The target is an archaeal nickel-type superoxide dismutase maturation protease, possibly a single domain of it.

Target sequence: MSEDSGDTCLVRINGDSMWPTLRDGDEVECDLGAYEKAPPKVGEIVLSIHPLKSSVRVVKRVTRMNEKGQAILEGDNPDPLATTDSHAFGPVSIHLILGRIVTLDEE

Starting nanobody, numbered sequentially along the chain: EVQLVESGGGLVQPGGSLRLSCAASGGTSSNFIMGWFRQAPGKEREFVAAITSRYGRTAYADSVKGRFTISADNSKNTAYLQMNSLKPEDTAVYYCAKLSLTTDDDWGQGTLVTVSS

The predicted pose of the binder on its target:
């Protein structure tokens, strides 16, 4: 049973880019303090400012870190035409990544 | 209802500095993101900077990194944007926003910054 630490907030998922891991309309917890002292790691699901459409926030998985220390963000949905991610907007500065999505999937 | 009031805009010479303020009132959420965006004439609105309300984690657009600093005073519900080394390309209407993670965003009316010799 997780404790209420007060360190998380709710995020509503819009769209299907993280299907089936996260579904349209899901409300999930986001740890806005996760990256205070450390950068995101490969495999984590993150909340980020969209690097090209600045009024838009995205929730995606970090699949790779490049040589410049930027994150490659990708949706979990296997349909590549159903998602907009780093294939479309390129690598993301870790400073645009604001928090980590908390999931119950331990594997 | 959340209300956001920007201030601090004006005319400044290239290389100069300005400090923008965004005072927020209303609302019920204690975990949110305050942001600054800007729109120059004939261009799309673009992201400038953001700060998380609780932990103070900051994000910046590449075009302003190293020159602009966002900060917050949670006791006053106010976010600040310190703009140094201003360039004519920074001329725009600057908007403060409270970025909601579950509902619609809230936006201020904007404050004009003109960088011109």

Every structure described here, and every gain or loss, is a computational estimate rather than a measurement.

## Candidate 1

What does T58A/S100N do to the starting design?

Result: The pair is predicted to be beneficial and becomes the reference. CDR2 position 58 only grazes target H95, before and after. In CDR3, N100 gives up the backbone hydrogen bond that S100 makes to target R57, and binder F47 loses one to target S54. These contacts do not explain the gain.

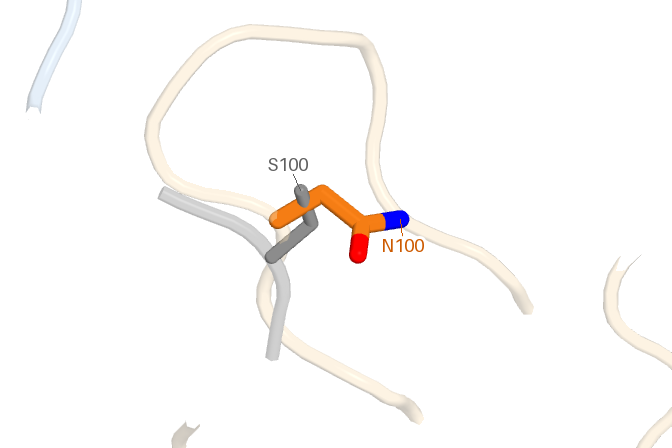
S100N, with no target residue near enough to draw; close-ups show old side chains in gray, new ones in orange and target residues in blue. These views use one predicted model apiece and draw its polar contacts as dashes; the discussion ignores those that don't recur across predictions.

## Candidate 2

How does R57F/L99Q/T102Y/T103W compare with this reference?

Result: It is strongly disfavored by the calculation, and no reliable pose emerges. In the reference, binder R57 in CDR2 hydrogen-bonds to the backbone of target Y35, I94 and I97, which phenylalanine's ring cannot do. In CDR3, L99 touches target V56, T102 lies against target L10, V11 and R12, and T103 has no stable partner. Lost bonds or added bulk could be responsible.

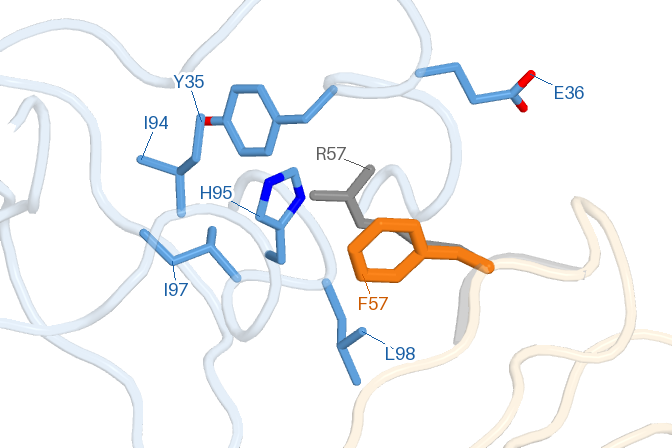
R57F laid onto the earlier pose, near target Y35, I94 and I97.

## Candidate 3

What follows from Y55S/L101I?

Result: Affinity is expected to fall sharply, and the binder cannot be placed with confidence. Y55 in CDR2 rests against target L32, G33 and E36, a surface serine is too small to cover. L101 in CDR3 meets target V11, L47 and R57 while pairing its backbone with R12. Isoleucine branches closer to the backbone and may fit less well.

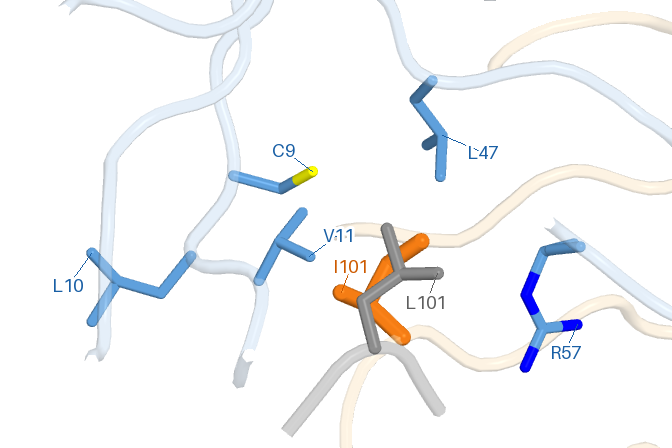
L101I beside target V11, L47 and R57.

## Candidate 4

What happens with T52I/R54K/L101F/D105S?

Result: The calculation favors this set, making it the new reference. In CDR2, T52 only brushes target L98, whereas I52 nestles against both L32 and L98. F101 retains leucine's contacts, reaches target L98 and adds a backbone hydrogen bond to target R57. K54 preserves the salt bridge to target D7 but drops a bond to the G6 backbone.

S105 forfeits a salt bridge to target R57, while the binder's own R57 gains one with target E36. Fuller hydrophobic packing plausibly outweighs the losses, though no substitution can be credited individually.

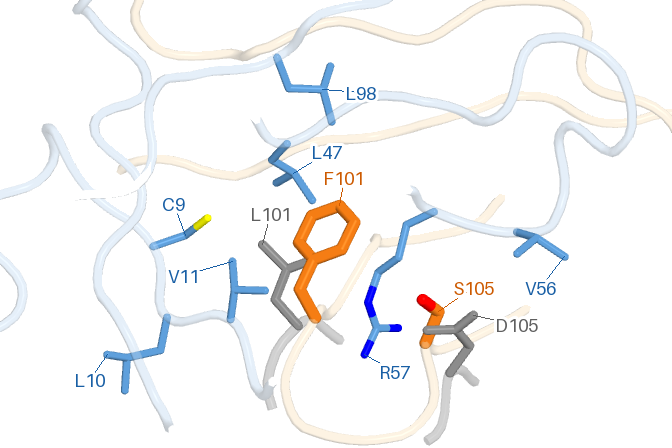
L101F and D105S, with target V11, L47, R57 and L98.

## Candidate 5

Where does I52S/A58T/F101L/D104N lead?

Result: It is predicted to be highly deleterious, with no dependable pose. T58 and L101 both occur in earlier designs that dock, and D104 has no lasting target contact. Suspicion therefore falls on the small, polar S52, which cannot replace isoleucine against target L32 and L98, perhaps compounded by losing the ring at 101.

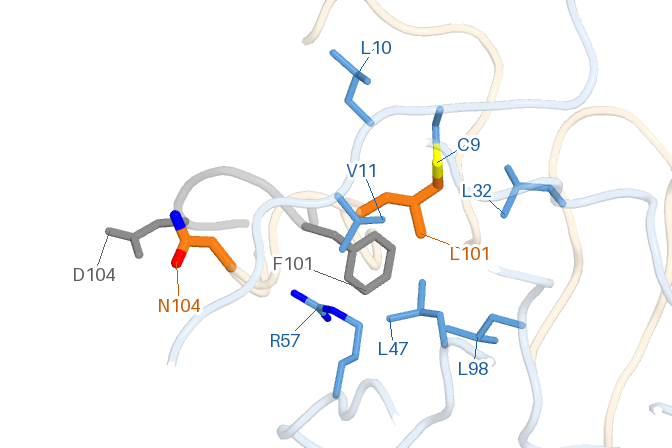
F101L and D104N, with target V11, L47, R57 and L98.

## Candidate 6

What is the effect of S30N/R57Y?

Result: A large drop in affinity is expected, and the pose is unresolved. S30 in CDR1 has no consistent partner here. Binder R57, however, bonds to the backbone of target L32, I97 and L98 and pairs with E36. Tyrosine lacks both the charge and arginine's array of hydrogen-bond donors, making it the likelier cause.

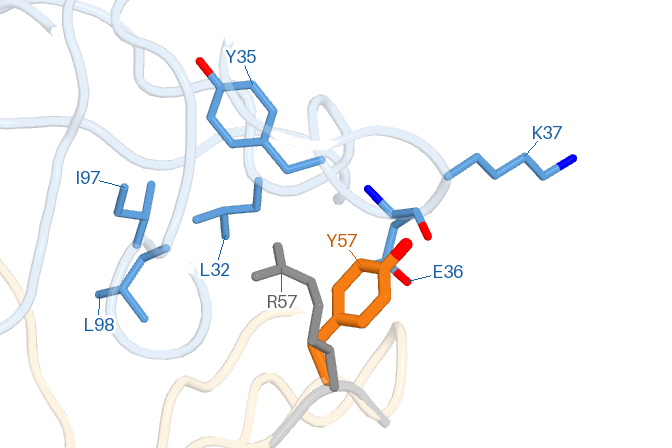
R57Y laid onto the earlier pose, near target L32, E36, I97 and L98.

## Candidate 7

How does the calculation judge I52V/Y55N/R57Y/F101W?

Result: It strongly disfavors the combination and finds no convincing placement. Besides removing binder R57, the set shortens the side chain facing target L32 and L98, removes the Y55 ring, and puts a larger ring where F101 meets target V11 and L47. Their separate costs cannot be untangled.

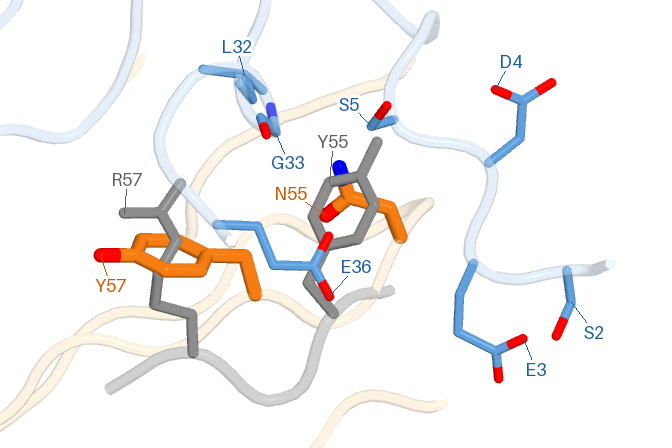
R57Y and Y55N, with target L32, G33 and E36.

## Candidate 8

What about N31D/I52T?

Result: This pair is predicted to be very deleterious, leaving the pose uncertain. N31 in CDR1 skims target G6, D7 and L32, so an aspartate there may be repelled by D7. Threonine at 52 presumably gives up isoleucine's hydrophobic contact with target L32 and L98. Since the starting design docks with T52, that reversion may not be the whole explanation.

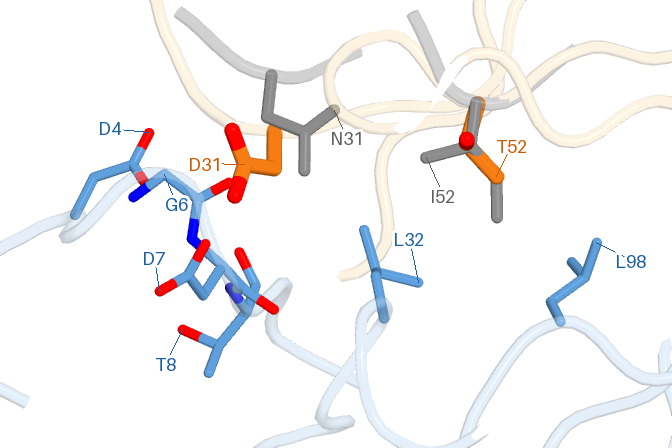
N31D and I52T laid onto the earlier pose, near target D7, L32 and L98.

## Candidate 9

What changes with F32A/S53V?

Result: The pair is expected to enhance affinity and is carried forward as the reference. Binder F32 in CDR1 has no stable target contact, and A32 only lightly meets target T8 and L32. CDR2 position 53 lacks a steady partner either way, while binder K54 gains contact with target G6. The loops may settle differently, but the contacts explain little.

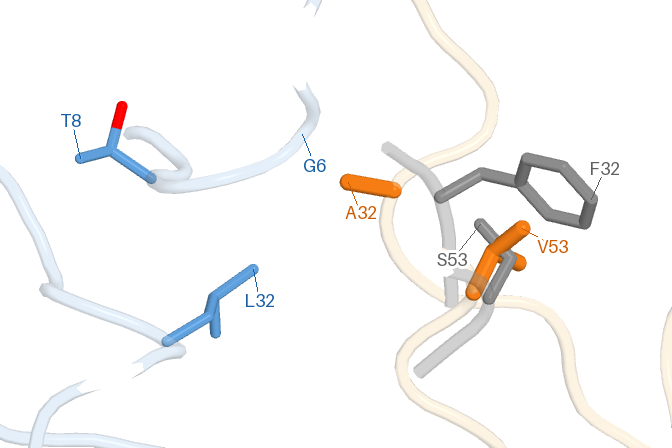
F32A and S53V, with target G6, T8 and L32.

## Candidate 10

How does S29R/Y55L fare against the new reference?

Result: It is disfavored by the calculation. CDR1 position 29 merely trades a glancing contact with target D4 for one with L10. L55 still touches target L32 but loses tyrosine's hydrogen bond to D7 and its contacts with G33 and E36. Binder I52 also leaves target L98. Hydrophobicity alone seems insufficient at 55.

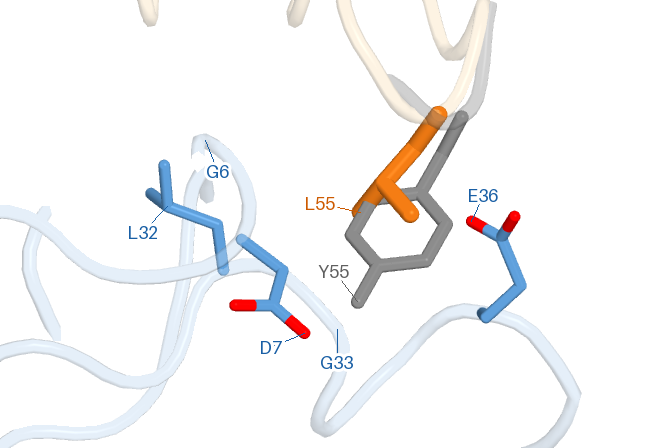
Y55L beside target D7, L32, G33 and E36.

## Candidate 11

What does Y55R/A59Y bring?

Result: The prediction is strongly deleterious. R55 forms salt bridges with target D7 and E36 but abandons tyrosine's packing against L32 and G33. In CDR2, A59 touches target L96, whereas Y59 reaches L98 and bonds to its backbone. Meanwhile, binder I52 loses target L98 and binder K54 loses its salt bridge to D7. The newcomers appear to displace existing partners, so their attractive contacts come at a price.

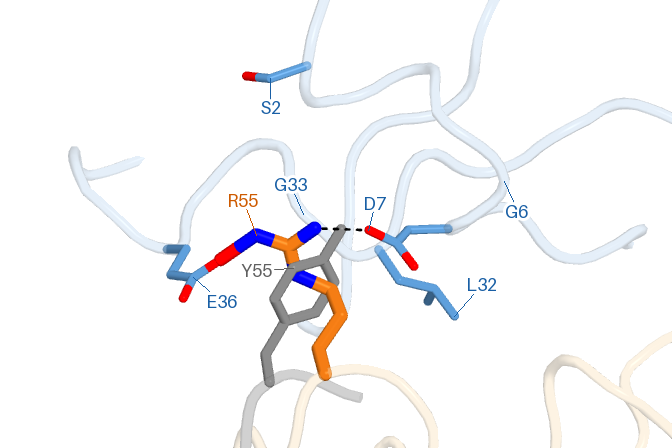
Y55R with target D7, L32, G33 and E36.

## Candidate 12

What should we expect from R57S/T102Q?

Result: Predicted affinity is much reduced, and no trustworthy pose is found. Serine is uncharged and probably too short to reach target E36 and the backbone groups that binder R57 holds. The longer, more flexible Q102 may also disturb threonine's fit along target L10, V11 and R12.

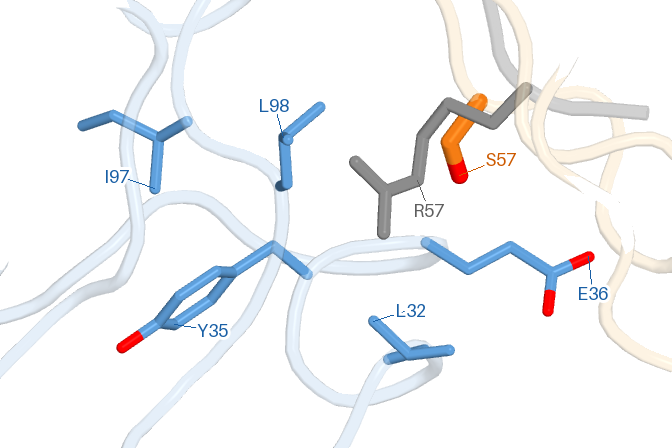
R57S near target L32, E36, I97 and L98.

## Candidate 13

How does A32N/K54G/Y55R/A59Y perform?

Result: The calculation heavily disfavors it, and the binder shifts on the target. N32 and G54 have no stable contacts, while R55 takes over lysine's salt bridge to target D7 and bonds to the D4 backbone. Y59 again engages target L98 as binder I52 loses it, and binder R57 releases the backbone of target I97 and L98. As in candidate 11, new contacts seem a poor exchange for the old.

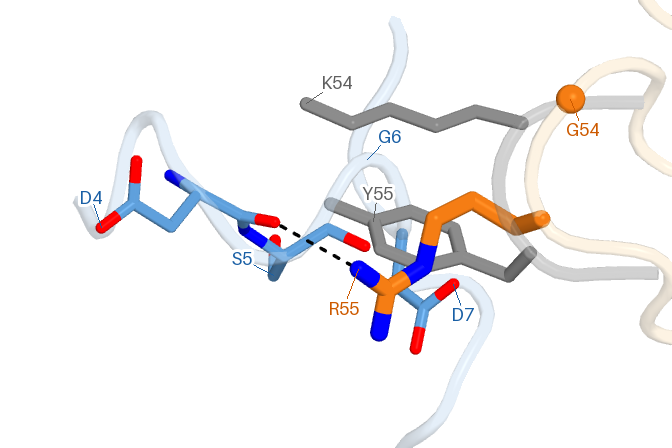
Y55R and K54G, with the old binder laid onto the new pose, near target D4, G6 and D7.

## Candidate 14

What comes of R57S/F101T?

Result: These substitutions are predicted to be severely deleterious, with no credible pose. Serine cannot reproduce the polar network of binder R57, and threonine offers far less hydrophobic surface than F101 to target V11 and L47. Both CDR2 and CDR3 probably lose an anchor.

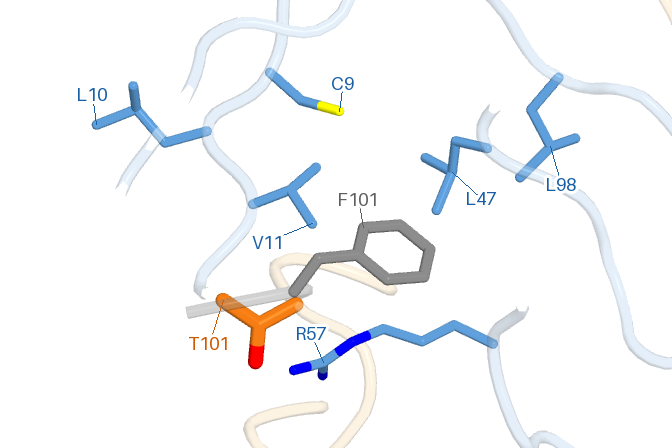
F101T laid onto the earlier pose, near target V11, L47 and R57.

## Candidate 15

How does I33V/A58H compare?

Result: The pair is expected to reduce affinity. V33 in CDR1 touches target L32 as isoleucine does, and H58, like alanine, only grazes target H95. Binder F47 and F101 even gain contacts, with target L96 and C9 respectively. The contacts leave this decline unexplained.

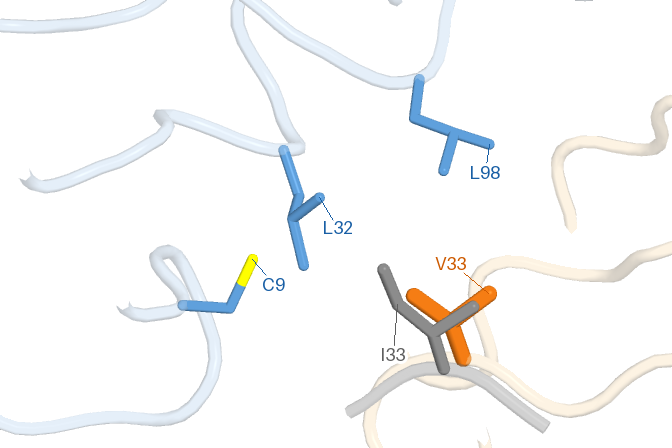
I33V with target C9, L32 and L98.

## Candidate 16

What is the outcome of S30G/I33L/Y55D/R57K?

Result: It is strongly disfavored, and the calculation settles on no clear pose. In the reference, the S30 backbone now bonds to target D4, and I33 meets target L32. D55 puts a negative charge where tyrosine contacts the acidic target D7 and E36. K57 preserves the positive charge but lacks arginine's broad hydrogen-bonding head. Either CDR2 change could be costly.

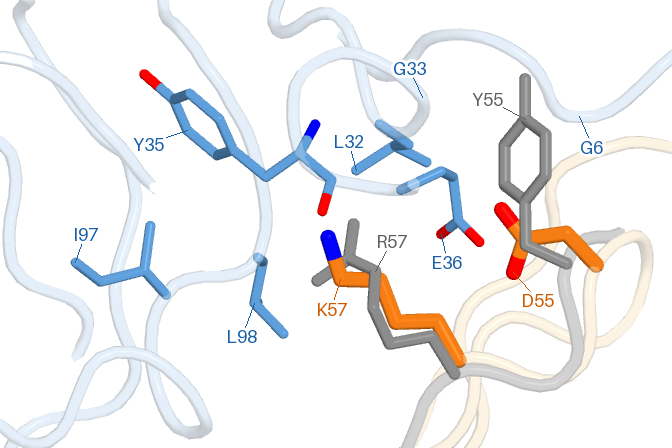
R57K and Y55D laid onto the earlier pose, near target L32, E36, I97 and L98.

## Candidate 17

Where does S29Q/I52L/K54Y/A58S leave the design?

Result: A steep loss of affinity is predicted, without a reliable placement. S29 and A58 have only marginal contacts to lose. Y54 cannot form lysine's salt bridge with target D7, and L52, though hydrophobic, presents a different shape to target L32 and L98. These are the more plausible causes.

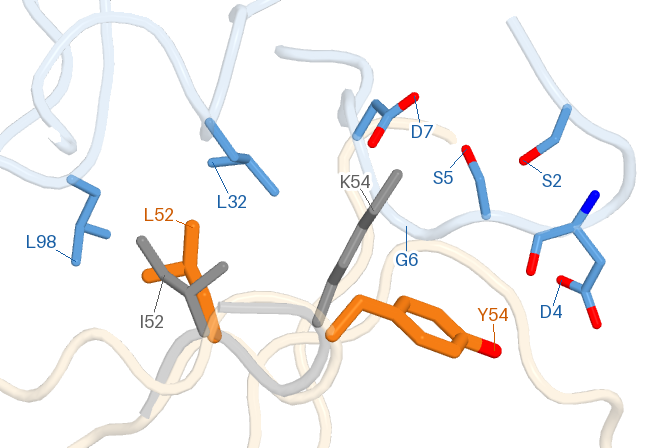
K54Y and I52L laid onto the earlier pose, near target D7, L32 and L98.

## Candidate 18

What does S30K/K54Y/Y55H/R57N do?

Result: It is predicted to be highly deleterious. K30 loses the backbone bond to target D4, and Y54 touches target D7 without a salt bridge. H55 bonds to the backbone of target L32 but no longer to D7. N57 contacts only target E36, without arginine's charge pairing or its bonds to L32, I97 and L98. Neutral replacements seem to serve this acidic surface poorly.

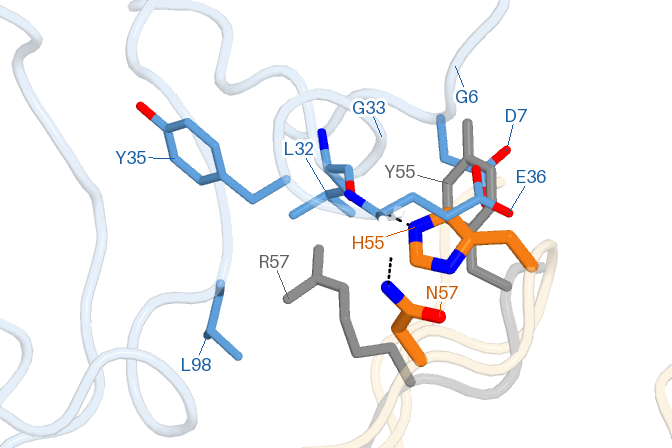
Y55H and R57N, with target D7, L32, E36 and L98.

## What the target wants

Candidate 9 is the best design overall, carrying F32A/T52I/S53V/R54K/T58A/S100N/L101F/D105S. The calculation favors it strongly over the start, although its modelled interface is only moderately confident.

Final sequence: EVQLVESGGGLVQPGGSLRLSCAASGGTSSNAIMGWFRQAPGKEREFVAAIIVKYGRAAYADSVKGRFTISADNSKNTAYLQMNSLKPEDTAVYYCAKLNFTTDSDWGQGTLVTVSS

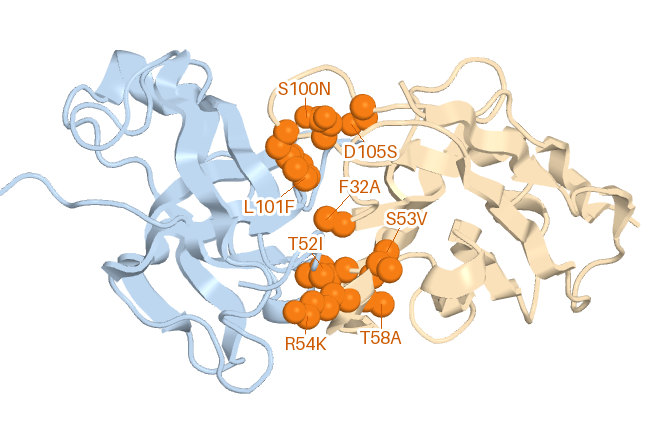
The final complex, with the target in pale blue, the binder in pale orange and side chains that differ from the start as orange spheres.

The predictions favor a CDR2 that combines positive charge with close packing. Binder R57 pairs with target E36 and bonds to the backbone of L32, I97 and L98. Position 54 suits a basic residue facing target D7, and 55 suits tyrosine, whose ring covers target L32 and G33 while it hydrogen-bonds to D7. At 52, isoleucine is preferred against target L32 and L98.

In CDR3, the favored arrangement places hydrophobic F101 against target V11 and L47, with its backbone paired to R12, and compact T102 alongside. Binder I33, F47 and A59 add contacts with target L32, I49 and L96 respectively.

The predictions argue against replacing binder R57 or Y55, removing the charge at 54, putting small polar residues at 52 or 101, and adding bulk at 59. Because every candidate combines substitutions, these preferences are inferred from patterns. New salt bridges or hydrogen bonds are not enough to raise predicted affinity when established contacts are lost along the way.